# Design review: a helical minibinder against YbaB

The target is the nucleoid-associated protein YbaB from Mycobacteriaceae: MISSADDEFNNLGDAEKVKFSQNETAAALSRLDHLLNELDSLRAGVDDPDGLVSLTLGFDGRLLEVRIADAIGNVMTNLQLEKKLNSLFAAGNKGVDEMRGDII

The starting design is an 87-residue minibinder: SPTLAQRAIEALRLATRALREARFGDLPQVVREANEIRRRLKEAFDLFDEIDRTRPEDTPEEVTELREALREFRDAARAFLERAARQ

Backbone model:
């Protein structure tokens, strides 16, 4: 009895090794294509509690969308908005890192 | 020393190269290439399993590079299987 996967493969005939390689490649394609699709579809939405600002981040933390309420200037200063955006971005990146870890 | 992510990226690149260089016209060569493809695929998946278990911190550059390596592998694997189907 072949005691390991390497021994099992090495004992196959040549045509069987070729077929095995094709099957392994197809299985690998299926697994890694699924991984790539999950990464490509990963989105992390981060909303400010007041609903005034929201961000959408992709798998690598890239900023895909920013939505800011039309009346934001009636609610906060530019400096307050900058701090809120930076805070939301940091929180969003932490969330994306966790979601990505579940995929990879 | 390289991170787990960097090692997985390299393993994917080696598997991609093996798939791209594979030939179907000479049986002894095809056997050698099948051995190489198998070895590189096993190495890459072992590293992915380890990444899943240990959840190492990645840099944005590593994450982007991994996605690119996955895409290149996908393309190479599809082309290899298409060439194999024509044999």
């Amino acid at each position: 009895m072949i005691s390991s996967a390497d021994d099992e493969f090495n004992n196959l005939g040549d045509a069987e090794k070729v077929k095995f390689s094709q099957n392994e490649t197809a299985a690998a394609l299926s697994r890694l294509d699924h991984l790539l699709n999950e990464l490509d579809s990963l989105r992390a939405g981060v909303d400010d509690p007041d609903g005034l600002v929201s961000l959408t981040l992709g798998f690598d933390g890239r900023l895909l969308e920013v939505r800011i309420a039309d009346a934001i200037g009636n609610v906060m200063t530019n400096l307050q908005l900058e701090k809120k955006l930076n805070s939301l971005f940091a929180a969003g990146n932490k969330g994306v890192d966790e979601m990505r870890g579940d995929i990879i | 020393s390289p991170t787990l992510a960097q090692r997985a990226i390299e393993a994917l690149r080696l598997a991609t190269r093996a798939l791209r260089e594979a030939r179907f016209g000479d049986l002894p060569q095809v056997v050698r290439e099948a051995n190489e493809i198998r070895r590189r695929l096993k190495e890459a998946f072992d590293l992915f399993d380890e990444i899943d278990r240990t959840r190492p911190e990645d840099t944005p550059e590593e994450v982007t590079e991994l996605r690119e390596a996955l895409r290149e592998f996908r393309d190479a694997a599809r082309a290899f299987l298409e060439r194999a189907a024509r044999q």

The site on YbaB is mostly helical. Its hydrophobic residues, including Ala28, Leu29, Leu32 and Leu36, lie among charged ones such as Glu24, Arg31, Asp33 and Asp40. It also takes in the target's loop residues Phe59 and Asp60 and its C-terminal end, through Ile104.

All structures and binding changes here are computed from modelled interfaces, and none is measured. Each mutation is made in the binder and compared with the baseline, the best design so far. The first baseline is the starting design, which the model cannot place reliably on YbaB.

## Arginine 74 to lysine

Changing arginine 74 to lysine, in the binder's third helix, is predicted to be harmful. Lysine keeps the positive charge but offers fewer hydrogen-bond donors. Neither design has a dependable placement on the target, so no particular contact explains the loss.

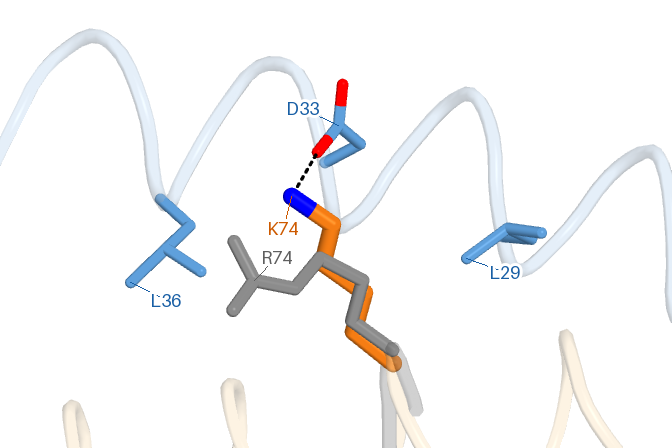
Arginine 74 to lysine, with the old side chain in gray, the new one in orange, and target residues Leu29, Asp33 and Leu36 in blue. Throughout, dashed lines are the polar contacts of just the one model drawn; the text goes by what most predictions agree on, which may be fewer bonds.

## Arginine 74 to histidine

Predicted affinity falls on mutating arginine 74 to histidine. The complex is still uncertain, but histidine is shorter and mostly neutral. Together with the lysine result, this suggests that arginine's reach or its guanidinium group matters beyond charge alone.

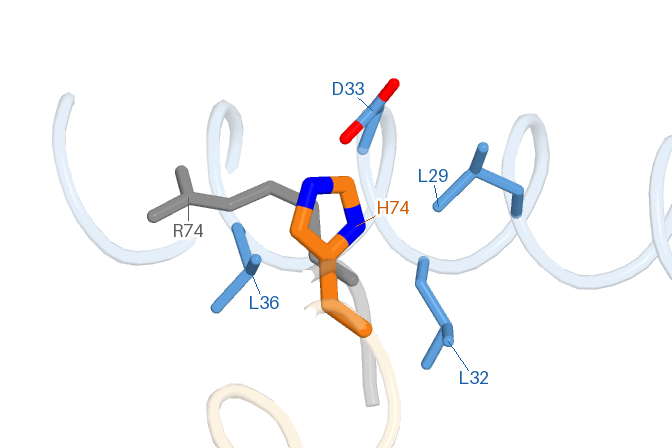
Arginine 74 to histidine, with target residues Leu29, Leu32, Asp33 and Leu36.

## Alanine 84 to leucine

The modelled interaction gets weaker with alanine 84 to leucine, near the end of the third helix. Leucine adds hydrophobic bulk where there was only a methyl group. Whether it crowds anything is unclear, because the binder's position remains unsettled.

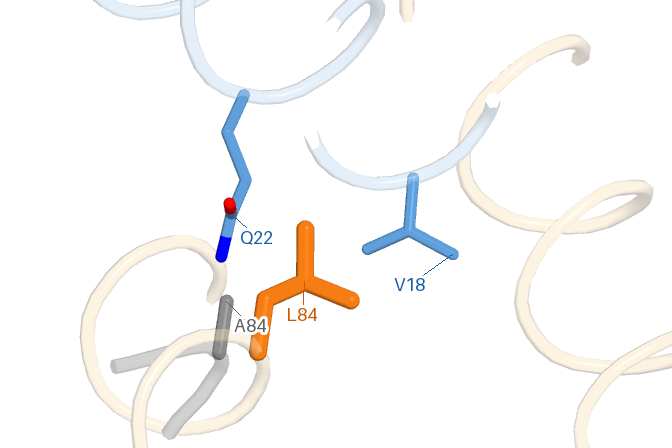
Alanine 84 to leucine, with the old binder laid onto the new pose and target residues Val18 and Gln22.

## Phenylalanine 80 to threonine

Mutating phenylalanine 80 to threonine, one turn earlier, lowers predicted affinity. There are no trustworthy contacts to compare. Threonine removes much of the nonpolar surface, and its branching next to the backbone suits helices poorly; either could contribute.

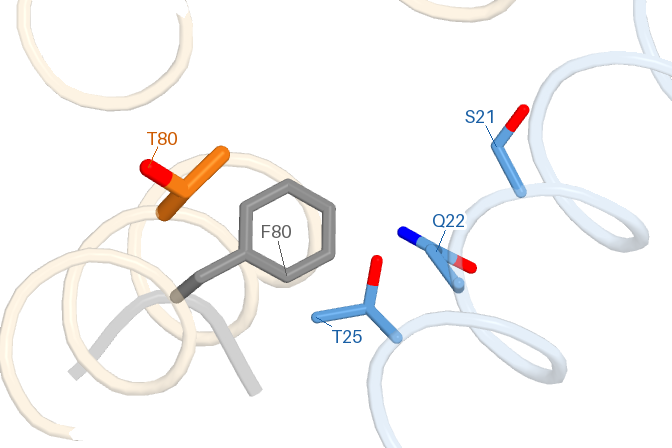
Phenylalanine 80 to threonine, with target residues Ser21, Gln22 and Thr25.

## Phenylalanine 73 to histidine

In the middle of the third helix, phenylalanine 73 to histidine is predicted to be harmful. The side chain remains a flat ring but becomes polar, which would be costly in hydrophobic surroundings. That is an inference from chemistry, since neither version docks convincingly.

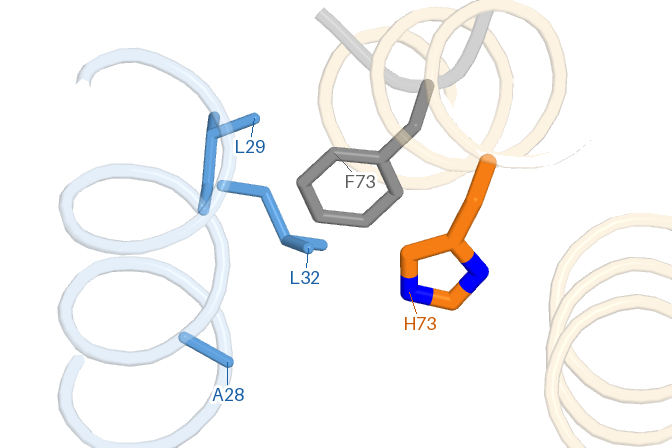
Phenylalanine 73 to histidine, with target residues Ala28, Leu29 and Leu32.

## Arginine 55 to leucine

Changing arginine 55 to leucine, in the loop between the binder's second and third helices, weakens the modelled interaction. A charged hydrogen-bond donor gives way to a nonpolar side chain. Lost polar interactions are a possible cause, though these models are too uncertain to identify any.

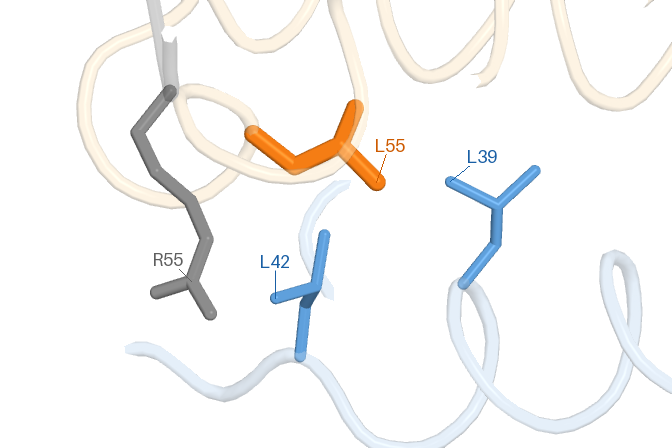
Arginine 55 to leucine, with the old binder superimposed on the new pose and target residues Leu39 and Leu42.

## Leucine 81 to glutamate

With leucine 81 to glutamate, late in the third helix, predicted affinity falls. The mutant trades hydrophobic surface for a negative charge, which may be unwelcome against an acid-rich target. No well-defined complex is available to confirm this.

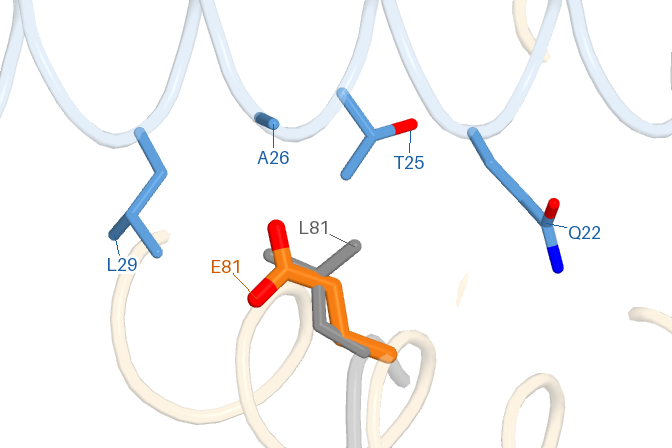
Leucine 81 to glutamate, with target residues Gln22, Thr25, Ala26 and Leu29.

## Phenylalanine 80 to isoleucine

The mutation of phenylalanine 80 to isoleucine is predicted to be harmful, and the docking stays ambiguous. Hydrophobicity alone appears insufficient at this position. Isoleucine and threonine both lack the ring and both branch next to the backbone, so the two mutants cannot separate those effects.

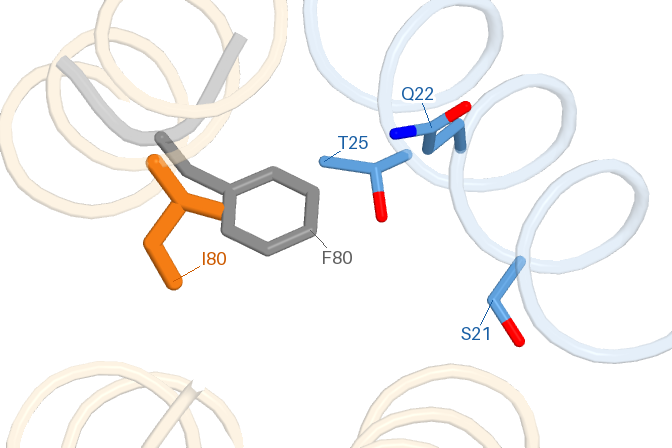
Phenylalanine 80 to isoleucine, with target residues Ser21, Gln22 and Thr25.

## Aspartate 52 to isoleucine

Near the end of the second helix, aspartate 52 to isoleucine makes the modelled interaction weaker. Contacts cannot be assigned with confidence before or after. If removing the negative charge has any benefit, a branched, nonpolar replacement does not deliver it on this baseline.

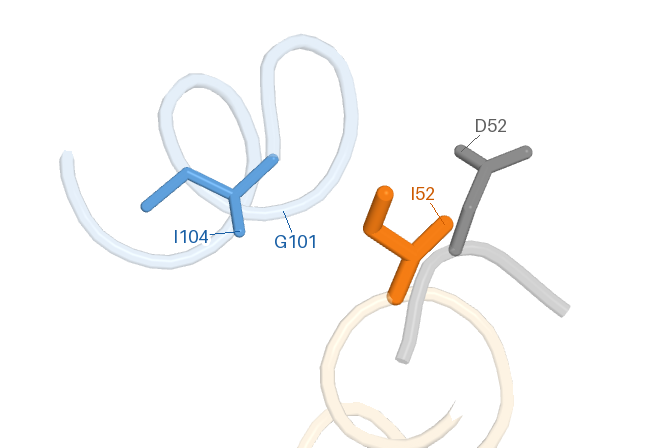
Aspartate 52 to isoleucine, with target residues Gly101 and Ile104.

## Isoleucine 51 to tryptophan

Predicted affinity drops with isoleucine 51 to tryptophan, also in the second helix. The large, rigid indole may be hard to accommodate, although the models do not settle what it would touch.

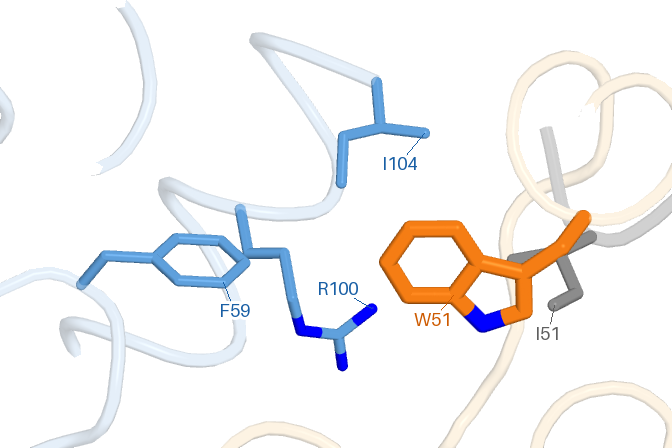
Isoleucine 51 to tryptophan, with target residues Phe59, Arg100 and Ile104.

## Arginine 71 to aspartate

Changing arginine 71 to aspartate, a charge reversal in the third helix, is predicted to be harmful. Aspartate is short, is a poor helix former and could be repelled by the target's acidic residues. With the binding geometry unresolved, these remain possibilities.

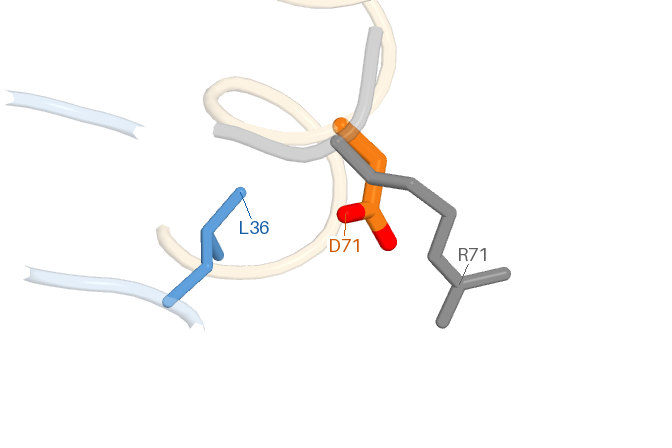
Arginine 71 to aspartate, with target residue Leu36.

## Alanine 77 to phenylalanine

The modelled interaction weakens on mutating alanine 77 to phenylalanine in the third helix. A small side chain can let helices approach closely, and an aromatic ring might obstruct that. Neither model is firm enough to establish a clash.

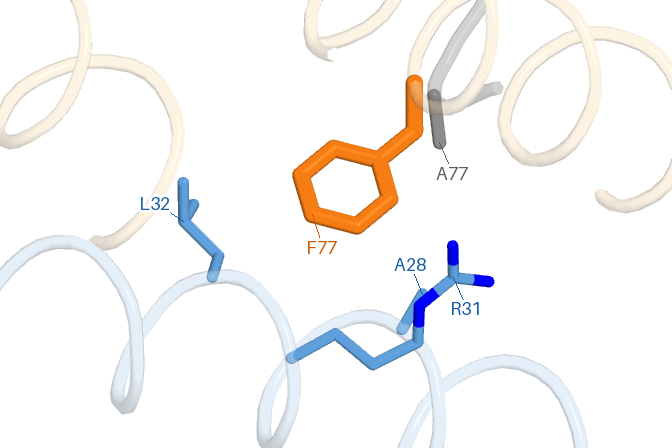
Alanine 77 to phenylalanine, with the old binder overlaid on the new pose and target residues Ala28, Arg31 and Leu32.

## Arginine 71 to proline

Mutating arginine 71 to proline lowers predicted affinity, and the binder again lacks a reliable placement. Proline has no backbone amide hydrogen and tends to kink a helix. As with aspartate here, the cost could come from losing arginine or from destabilizing the helix. The starting design remains the baseline.

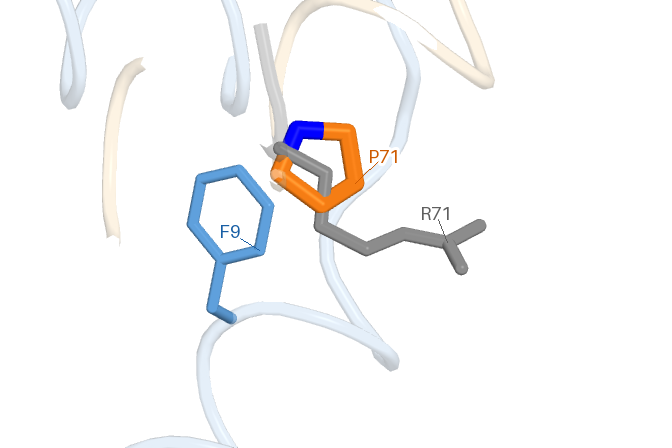
Arginine 71 to proline, with the old binder laid onto the new pose and target residue Phe9.

## Phenylalanine 73 to leucine

With phenylalanine 73 to leucine, in the third helix, predicted affinity rises sharply. Where the baseline has no settled position, this mutant forms a defined interface in which the binder's Leu73 rests against the target's Leu32.

Leucine keeps the position hydrophobic while being smaller and more adaptable than phenylalanine. Since histidine fares worse than phenylalanine, a plausible reading is that this spot favors a nonpolar side chain without a rigid ring. The mutant becomes the baseline.

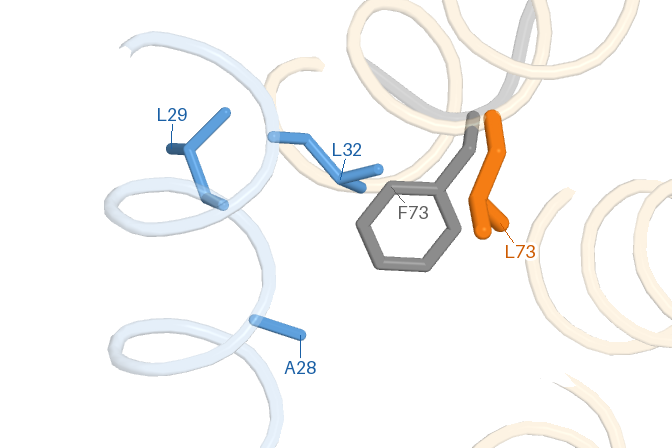
Phenylalanine 73 to leucine, with target residues Ala28, Leu29 and Leu32.

## Aspartate 52 to lysine

On the baseline carrying Leu73, aspartate 52 to lysine is predicted to be helpful. Both side chains lie against the target's Ile104, so the direct contact does not explain the gain. Elsewhere, the binder's Phe48 and Leu70 pick up contact with target Leu35, while binder Leu70 leaves target Leu36 and binder Phe80 leaves target Thr25.

Lysine may suit the acidic target better, and it is more favorable in a helix than aspartate. Isoleucine offers no positive charge, but it was tried on a different baseline, so that comparison is loose. Lys52 is carried forward with Leu73.

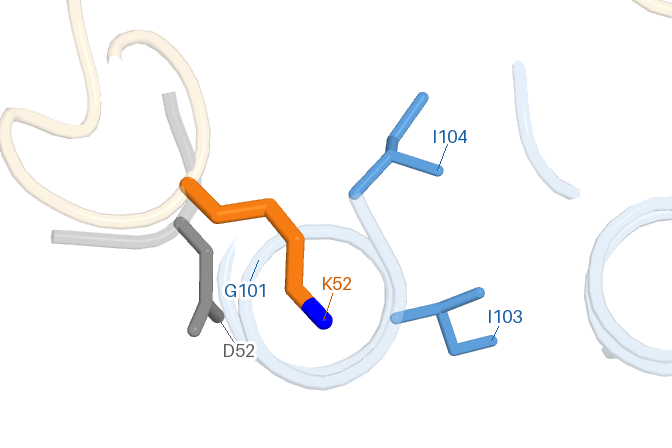
Aspartate 52 to lysine, with target residues Gly101, Ile103 and Ile104.

## Phenylalanine 48 to leucine

Changing phenylalanine 48 to leucine, in the second helix, makes the modelled interaction stronger. Phenylalanine touches the target's Leu35 and Ile104, whereas leucine keeps only Ile104. Meanwhile, the binder's Lys52 gains a hydrogen bond to the backbone of target Asp102 and packs against target Ile103. Binder Leu70 shifts from target Leu35 back to Leu36.

The smaller side chain may let the target's C-terminal end settle more closely against the second helix, repaying the lost contact. This mutation is also kept.

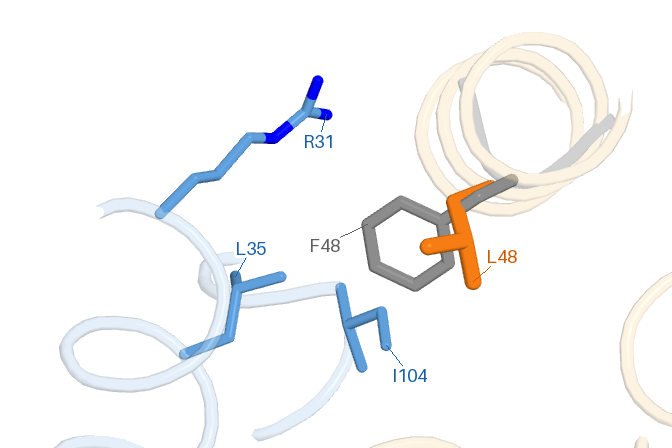
Phenylalanine 48 to leucine, with target residues Arg31, Leu35 and Ile104.

## The combined design

The best design overall carries phenylalanine 73 to leucine, aspartate 52 to lysine and phenylalanine 48 to leucine: SPTLAQRAIEALRLATRALREARFGDLPQVVREANEIRRRLKEAFDLLDEIKRTRPEDTPEEVTELREALRELRDAARAFLERAARQ

Its predicted binding is far stronger than that of the starting design, and its interface is modelled with confidence.

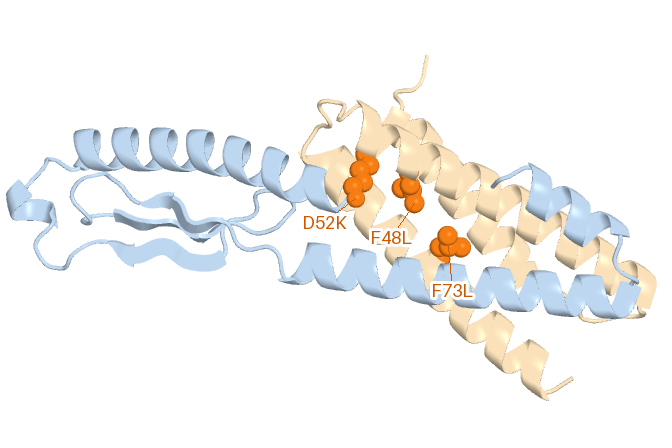
The whole final complex, with the target in pale blue, the binder in pale orange and the mutated binder side chains Leu48, Lys52 and Leu73 as orange spheres.

## What YbaB wants from a binder

The predictions favor a hydrophobic center built around the target's Leu32, which meets the binder's Phe45, Leu70 and Leu73 in the combined design. Leucine at binder position 73 gives the largest predicted gain. Farther along, the binder's Phe80 and Leu81 cover target Thr25, and the favored side chains there are aromatic at 80 and nonpolar at 81.

Around that center, the models favor long, positive side chains that can both pack and pair with acids. Binder Arg74 lies along the target's Leu29, Leu32 and Leu36 and forms a salt bridge with its Asp33, a double role that may explain why lysine and histidine fall short. Binder Arg55 pairs with target Asp102 and hydrogen-bonds to the backbone of target Glu98 and Gly101, while binder Arg71 leans on target Leu36. Other salt bridges, untested by mutation, join binder Arg38 to target Asp6 and Glu24, binder Arg67 to target Asp40, binder Arg78 to target Asp33, and binder Asp49 to target Arg31.

At the target's C-terminal end, the predictions favor leucine at binder position 48 and lysine at 52, both against target Ile104.

They disfavor the rings tried at binder positions 48 and 73, added bulk at 51, 77 and 84, the branched replacements at 80, acids at 71 and 81, proline at 71, and giving up arginine at 55 or 74. Most of these cautions come from mutants of the starting design with uncertain geometry, so their structural reasons remain tentative.